Engineer: Which surface of the target does the binder cover?

Analyst: A mostly helical face of eukaryotic translation initiation factor 4E from Naegleria, where hydrophobic side chains lie beside polar and acidic ones. The structures and outcomes all come from computation, with nothing measured at the bench.

Engineer: The target sequence is: MSNPTDTENHTTQSPWTLWYHSPRSKINEQNYKAFFTKVKTFNTVEDFWRLFNNVRSPSCLPIGTTYYLMRDGIKPEWEDPQCINGGEMVFSFTKKSRQEADQWWLFSCIMCIGENFIGLGNNICGCIVANRKSMIRISFWLATDEEEYVKRLEDQCKSVFEILSAGSTLFKFDFRSFRANLSKIQDHKE

The starting nanobody is: QVQLVESGGGSVQAGGSLRLSCAASGSLSSNDPMGWYRQAPGKQRELVAAIVGRFFTNYADFVKGRFTISRDNAKNTVYLQMNSLKPEDTAVYYCKANKLSASPYKESQRYWGQGTQVTVSS

Structure prediction before any mutation:
């Protein structure tokens, strides 16, 4: 904020927590959670910027690293009761698009904490950025996989992120229901 | 329908200032993202500044604190205050607005202004 007469903090609708996950060579199902770090919980726009300006950009993190910006009270796990019946809207950036990916991460965070999606209610669980070997992946986690909410999220994501381009950027958004993961878990337990 | 009309462009000497305005006719809300873009001859259109909601602004790296985007929701108008102008800032400046849709059966709508010329003499 640059207005000298506007000194009050701007409270978010709900608190948000930034998590960091850095896998090690010995990661498995039993120790996976030990590598999560809660970085900070915040509830003002000003504290968001203090945090964001003091953590490394996703493209500068070690490969395998993930940030999770989650609504407070929702664990950074797709199995959380508030996420398990939903899914994720995923888009990916090649390593040639690192600066663009970092900017899309910022806007994903802004859309979450500002509650800027319309018609979705409290169905936005959070946004996630994963730095991986061949790409950077950015996701929104949605609490439901019902078609009308998925279509609203998809259209609004495209519309908001287009404002940052000259109209020539094409991103493929792909929705994945977490229910598919439940099927894989059941198959492995047989 | 939304129509966007830019004003405030013109010619100015290096180091000078201009204030661009983008007035929207029709219904936009603070949730509808808006931005300023520019296009110099022979170059791709590029983001200058964006505003989402009341509080979230973003600036291209070349701005370096010289420009400020702001929004007056009561007047349905977005502004770009441009200070310390350089010859490299010479371009047509376009306002963009994306009107979000809460309906799963209607896509969000995209609107561009006609553009306003900014010319900075050395």

Numbering runs sequentially along each chain, with no antibody scheme. What do the binder mutations F55Y and S101R do?

Analyst: The pair is predicted to be damaging. In CDR2, Tyr55 rests on target His10 as phenylalanine does, and in CDR3, Arg101 keeps the backbone hydrogen bond to target Gln156. These contacts don't explain the setback, so the starting design remains the incumbent, our best so far.

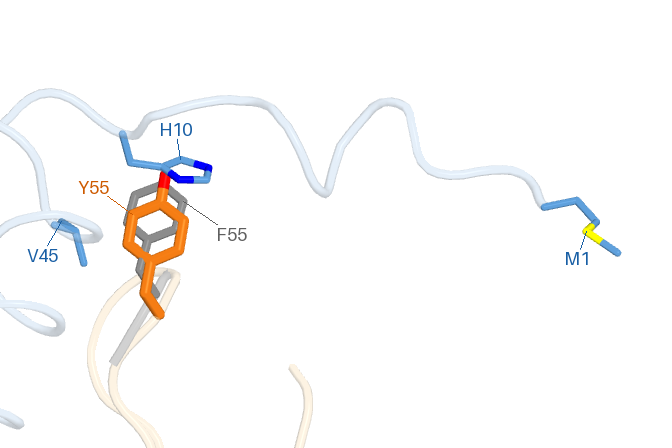
F55Y near target His10 and Val45, with the old side chain gray, the new one orange and target residues blue. In every panel, a dashed line is a polar contact in that particular model; the discussion ignores those that don't recur across predictions.

Engineer: What about N31S, in CDR1?

Analyst: It is predicted to be tolerated, with no real change. Serine keeps asparagine's contact with target Ile118 and adds a hydrogen bond to the backbone of target Asn116. Either small polar residue seems to suit, and Asn31 stays.

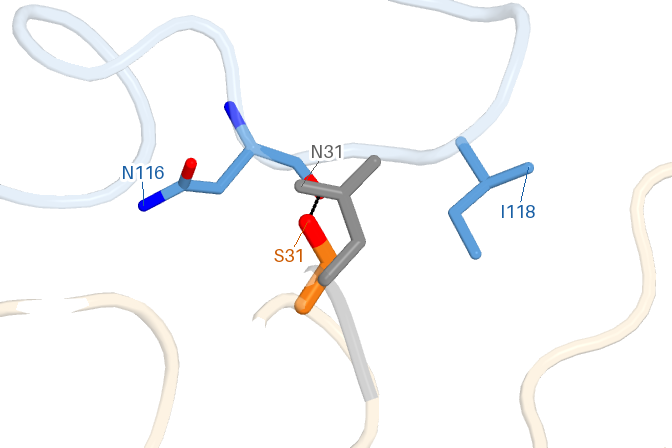
N31S beside target Asn116 and Ile118.

Engineer: And F56N, in CDR2?

Analyst: That is predicted to be severely damaging. Phe56 lies against target Ile110, Ile113 and Gly114, whereas the asparagine variant has no reliable binding pose. A small amide probably cannot replace a ring on this hydrophobic patch.

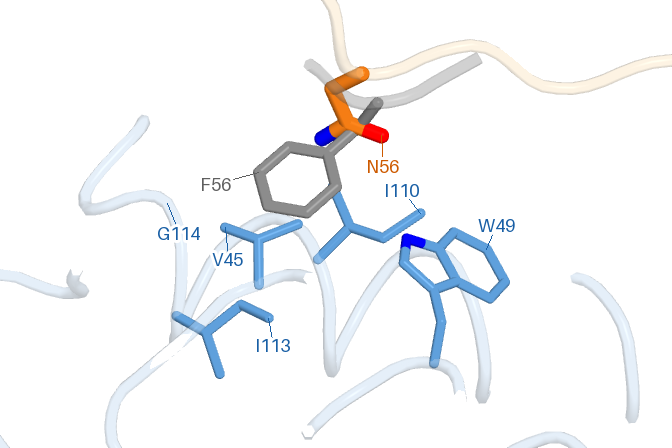
F56N, overlaid on the earlier design's pose, with target Ile110, Ile113 and Gly114.

Engineer: How does G35L fare with S101R?

Analyst: Heavy damage is predicted. Gly35 in CDR1 only grazes target Ile163, and Ser101 bonds through its backbone to target Gln156; with both replaced, the binder cannot be placed confidently. Leucine may crowd a tight space, but arginine could share the blame.

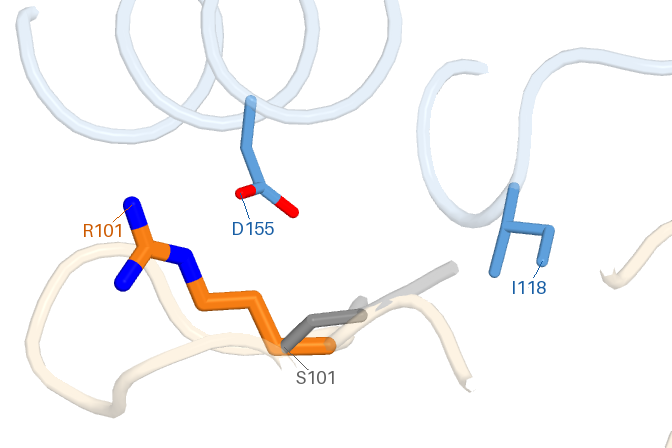
S101R near target Ile118 and Asp155.

Engineer: What does the round with E107K, in CDR3, show?

Analyst: The mutation is predicted to be advantageous, and it joins the incumbent. Both glutamate and lysine merely brush target Asp155, while binder Ala50 gains contact with target Leu164. No salt bridge appears, but a positive charge plausibly suits this acidic neighborhood better.

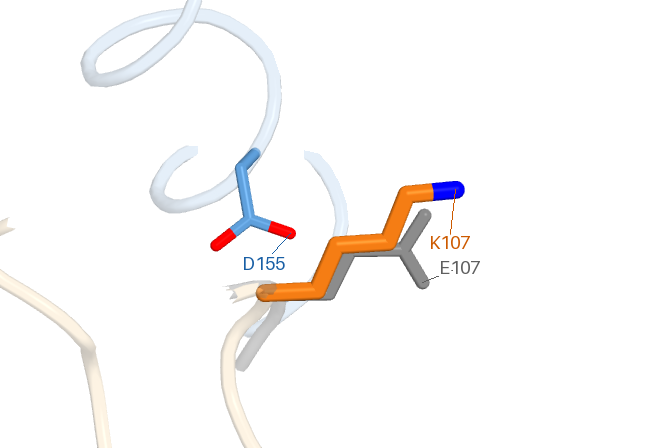
E107K beside target Asp155.

Engineer: What happens with P33V and G35Y, both in CDR1?

Analyst: Together they are predicted to be very damaging. Pro33 sits against target Val160 and Ile163, with Gly35 close to the latter, and the variant yields no trustworthy pose. Both bulky replacements for Gly35 coincide with this result, suggesting limited room, though neither comes alone.

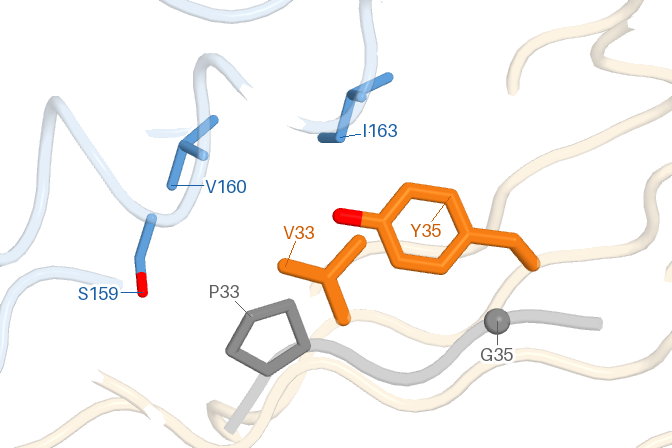
P33V and G35Y with target Ser159, Val160 and Ile163.

Engineer: And Y59F with L100N?

Analyst: This combination is predicted to be tolerated, about level with the incumbent, and is not kept. Position 59 in CDR2 has no consistent target contact either way. In CDR3, Leu100 touches target Ile118, Gln156 and Val160; asparagine retains Gln156 and hydrogen-bonds to target Ser159. That bond may offset the lost packing and a lost hydrogen bond from binder Tyr105 to target Glu148.

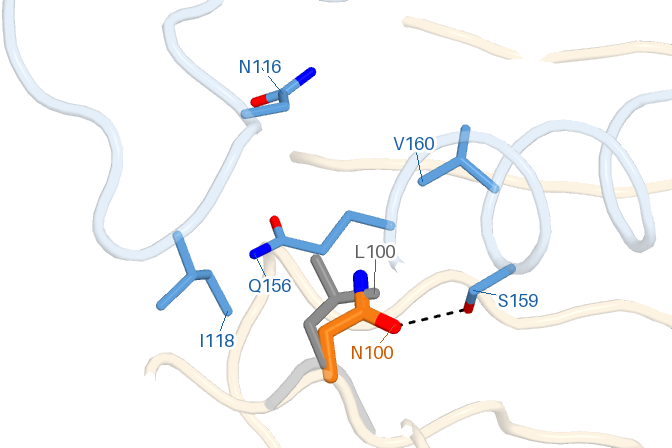
L100N among target Ile118, Gln156, Ser159 and Val160.

Engineer: What about L100V?

Analyst: Valine is predicted to be strongly damaging. It still meets target Ile118 and Gln156 but misses Val160, and binder Ser101 loses its backbone bond to Gln156. Branching so near the backbone may distort the loop, and valine lacks both leucine's reach and asparagine's compensating hydrogen bond.

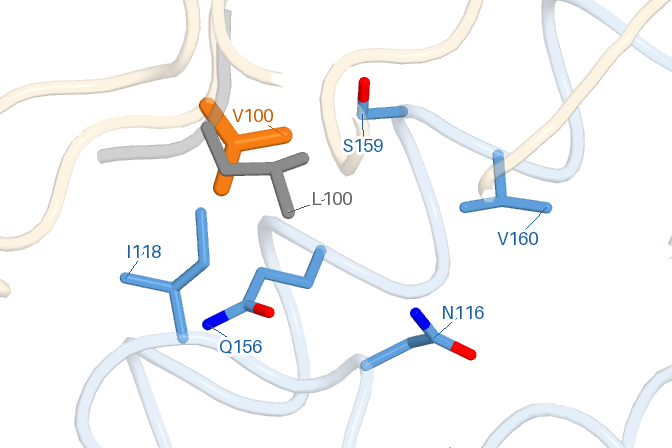
L100V among target Ile118, Gln156 and Val160.

Engineer: How does S108N, in CDR3, turn out?

Analyst: It is predicted to be damaging. Ser108 hydrogen-bonds to target Asp155 through both backbone and side chain, while asparagine only skims target Asp155 and Ser159. Binder Tyr105 also loses its bond to target Glu148. The short hydroxyl apparently fits a geometry that the amide cannot.

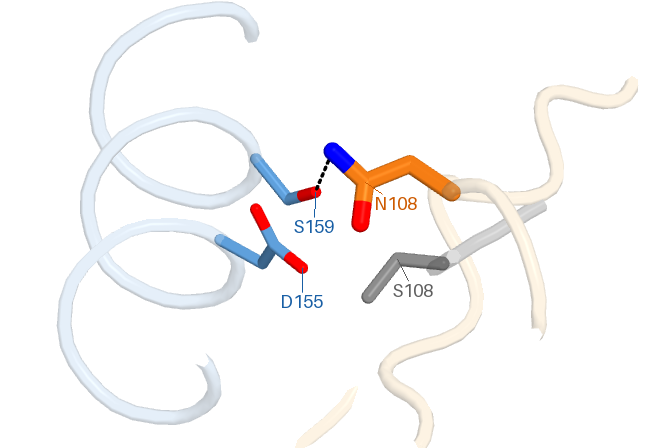
S108N beside target Asp155 and Ser159.

Engineer: And N58S together with R110Y?

Analyst: The prediction is neutral: the pair is tolerated but not adopted. In CDR2, Asn58 touches target Phe107 and bonds to the backbone of target Leu164, whereas serine makes only glancing contacts. In CDR3, Tyr110 trades arginine's salt bridge with target Glu162 for packing against Glu162 and Ser159. Opposing effects could be cancelling.

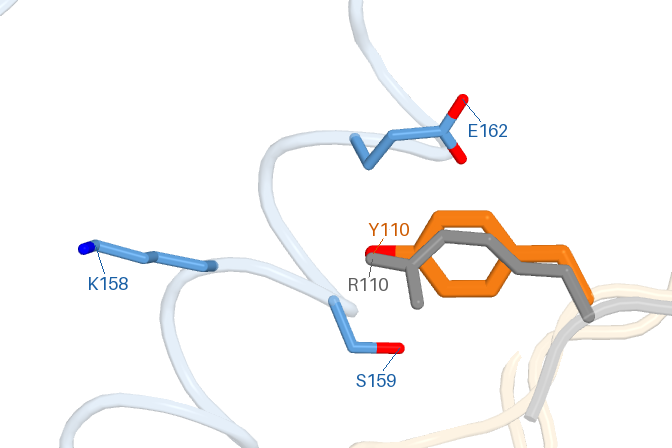
R110Y near target Ser159 and Glu162.

Engineer: What comes of A50V and T57N, both in CDR2?

Analyst: They are predicted to be advantageous, and both enter the incumbent. Ala50 contacts target Ile163 and Leu164; valine keeps Leu164 and reaches target Phe107 instead of Ile163. Thr57 has no lasting contact, and asparagine just grazes target Trp49 and Phe107. Binder Val52 also gains target Phe107, and binder Phe56 gains target Phe48. Better hydrophobic filling is plausible, but this round cannot divide the credit.

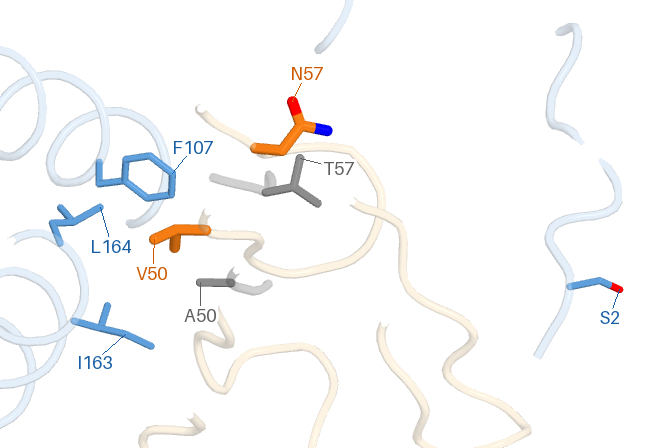
A50V and T57N with target Phe107, Ile163 and Leu164.

Engineer: What if V50A restores the alanine?

Analyst: The reversal is predicted to be damaging. Alanine returns to target Ile163 and gives up target Phe107, while binder Phe56 loses target Val45 and Phe48. Since Asn57 is unchanged, valine itself contributes, probably by spanning target Phe107 and Leu164. Val50 stays.

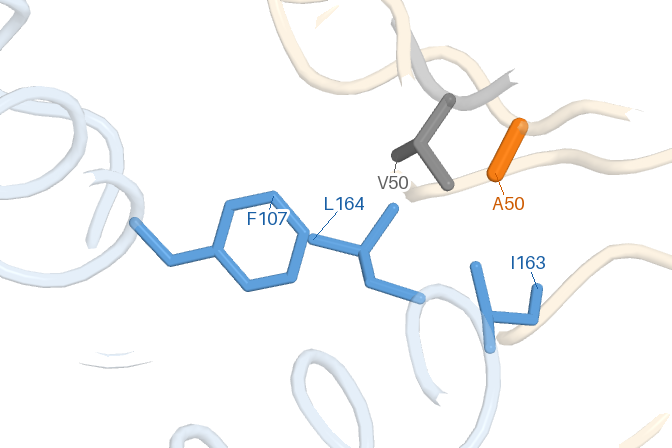
V50A with target Phe107, Ile163 and Leu164.

Engineer: And R54D, in CDR2?

Analyst: It is predicted to be highly damaging. Neither side chain holds a stable contact with the target, so direct contacts don't explain it. Binder Val50 loses target Phe107, and binder Phe56 shifts from target Val45 and Phe48 toward Leu106 and Phe107. The charge reversal may unsettle the loop or repel nearby target Asp6.

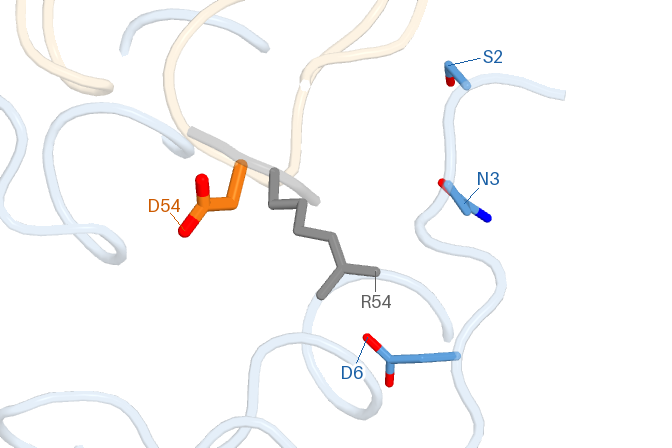
R54D near target Ser2, Asn3 and Asp6.

Engineer: What does N58S do by itself?

Analyst: Here it is predicted to be advantageous, giving a new incumbent. Asn58 now lies against target Leu106 and Phe107; serine keeps Phe107 and hydrogen-bonds to target Gln103, which may explain the gain. The earlier neutral round includes R110Y and lacks Val50 and Asn57, so either difference could matter.

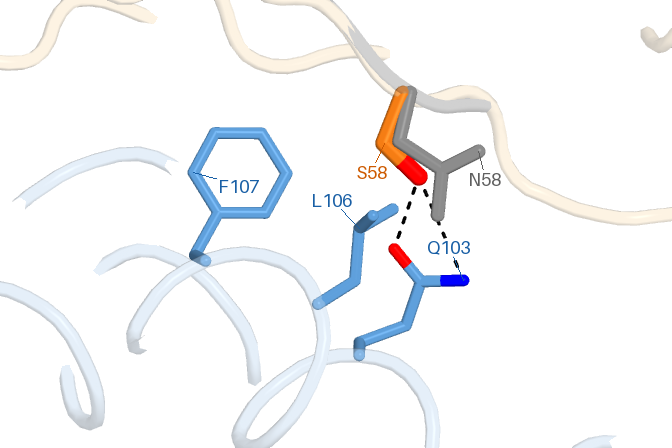
N58S with target Gln103, Leu106 and Phe107.

Engineer: How about A102V with R110L, both in CDR3?

Analyst: A large, damaging effect is predicted. Ala102 only lightly touches the target, while valine packs against target Ile118 and forms a backbone hydrogen bond to target Arg152. Leu110, however, loses arginine's salt bridge and scarcely reaches target Glu162. Unlike tyrosine, it offers little packing in return, which may be the cost, though A102V cannot be cleared.

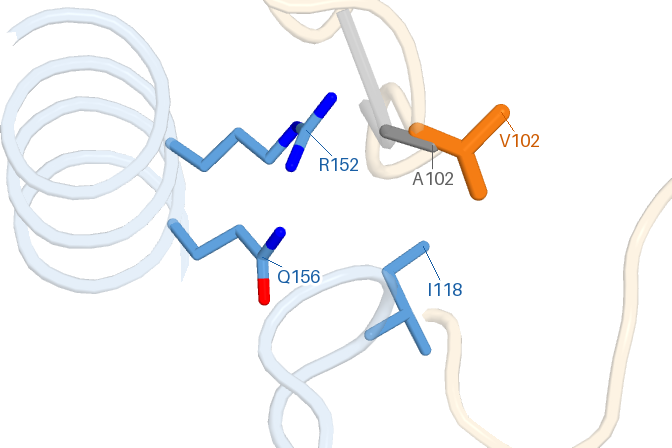
A102V near target Ile118, Arg152 and Gln156.

Engineer: Which design is best overall?

Analyst: The one carrying A50V, T57N, N58S and E107K. It is predicted to bind far better than the start, with a confidently modelled interface.

Its sequence is: QVQLVESGGGSVQAGGSLRLSCAASGSLSSNDPMGWYRQAPGKQRELVAVIVGRFFNSYADFVKGRFTISRDNAKNTVYLQMNSLKPEDTAVYYCKANKLSASPYKKSQRYWGQGTQVTVSS

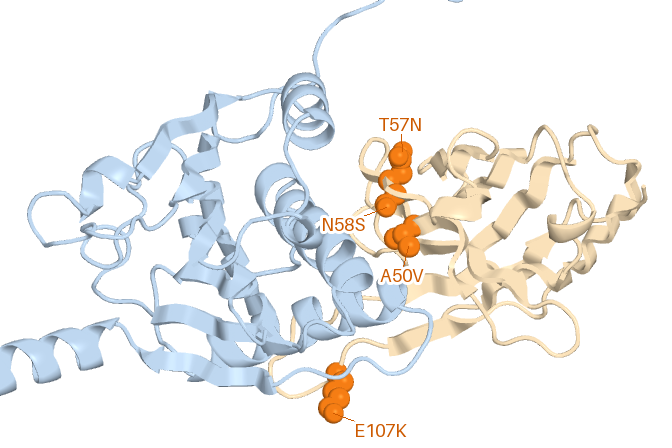
The final complex, with the target pale blue, the binder pale orange and side chains that differ from the start as orange spheres.

Engineer: So what does this target want from a binder?

Analyst: The predictions favor hydrophobic packing from CDR2: an aromatic Phe56 against target Phe48, Trp49, Ile110 and Ile113, and Val50 across target Phe107 and Leu164, with a small polar Ser58 bonding to target Gln103. Binder Pro33 and framework Tyr37 and Leu47 cover target Ile163 and Leu164.

In CDR3, they favor Ser108 bonding to target Asp155, with lysine over glutamate at binder position 107. Binder Asn98 bonds to target Ser159, and Lys96 and Arg110 pair with target Glu162, although tyrosine may serve at 110. Binder position 100 seems to need leucine's reach or a compensating hydrogen bond.

On the binder, they argue against a small polar residue at 56, aspartate at 54, valine at 100 and asparagine at 108. Bulk at 35, arginine at 101 and leucine at 110 also look unfavorable, though each appears only alongside another mutation.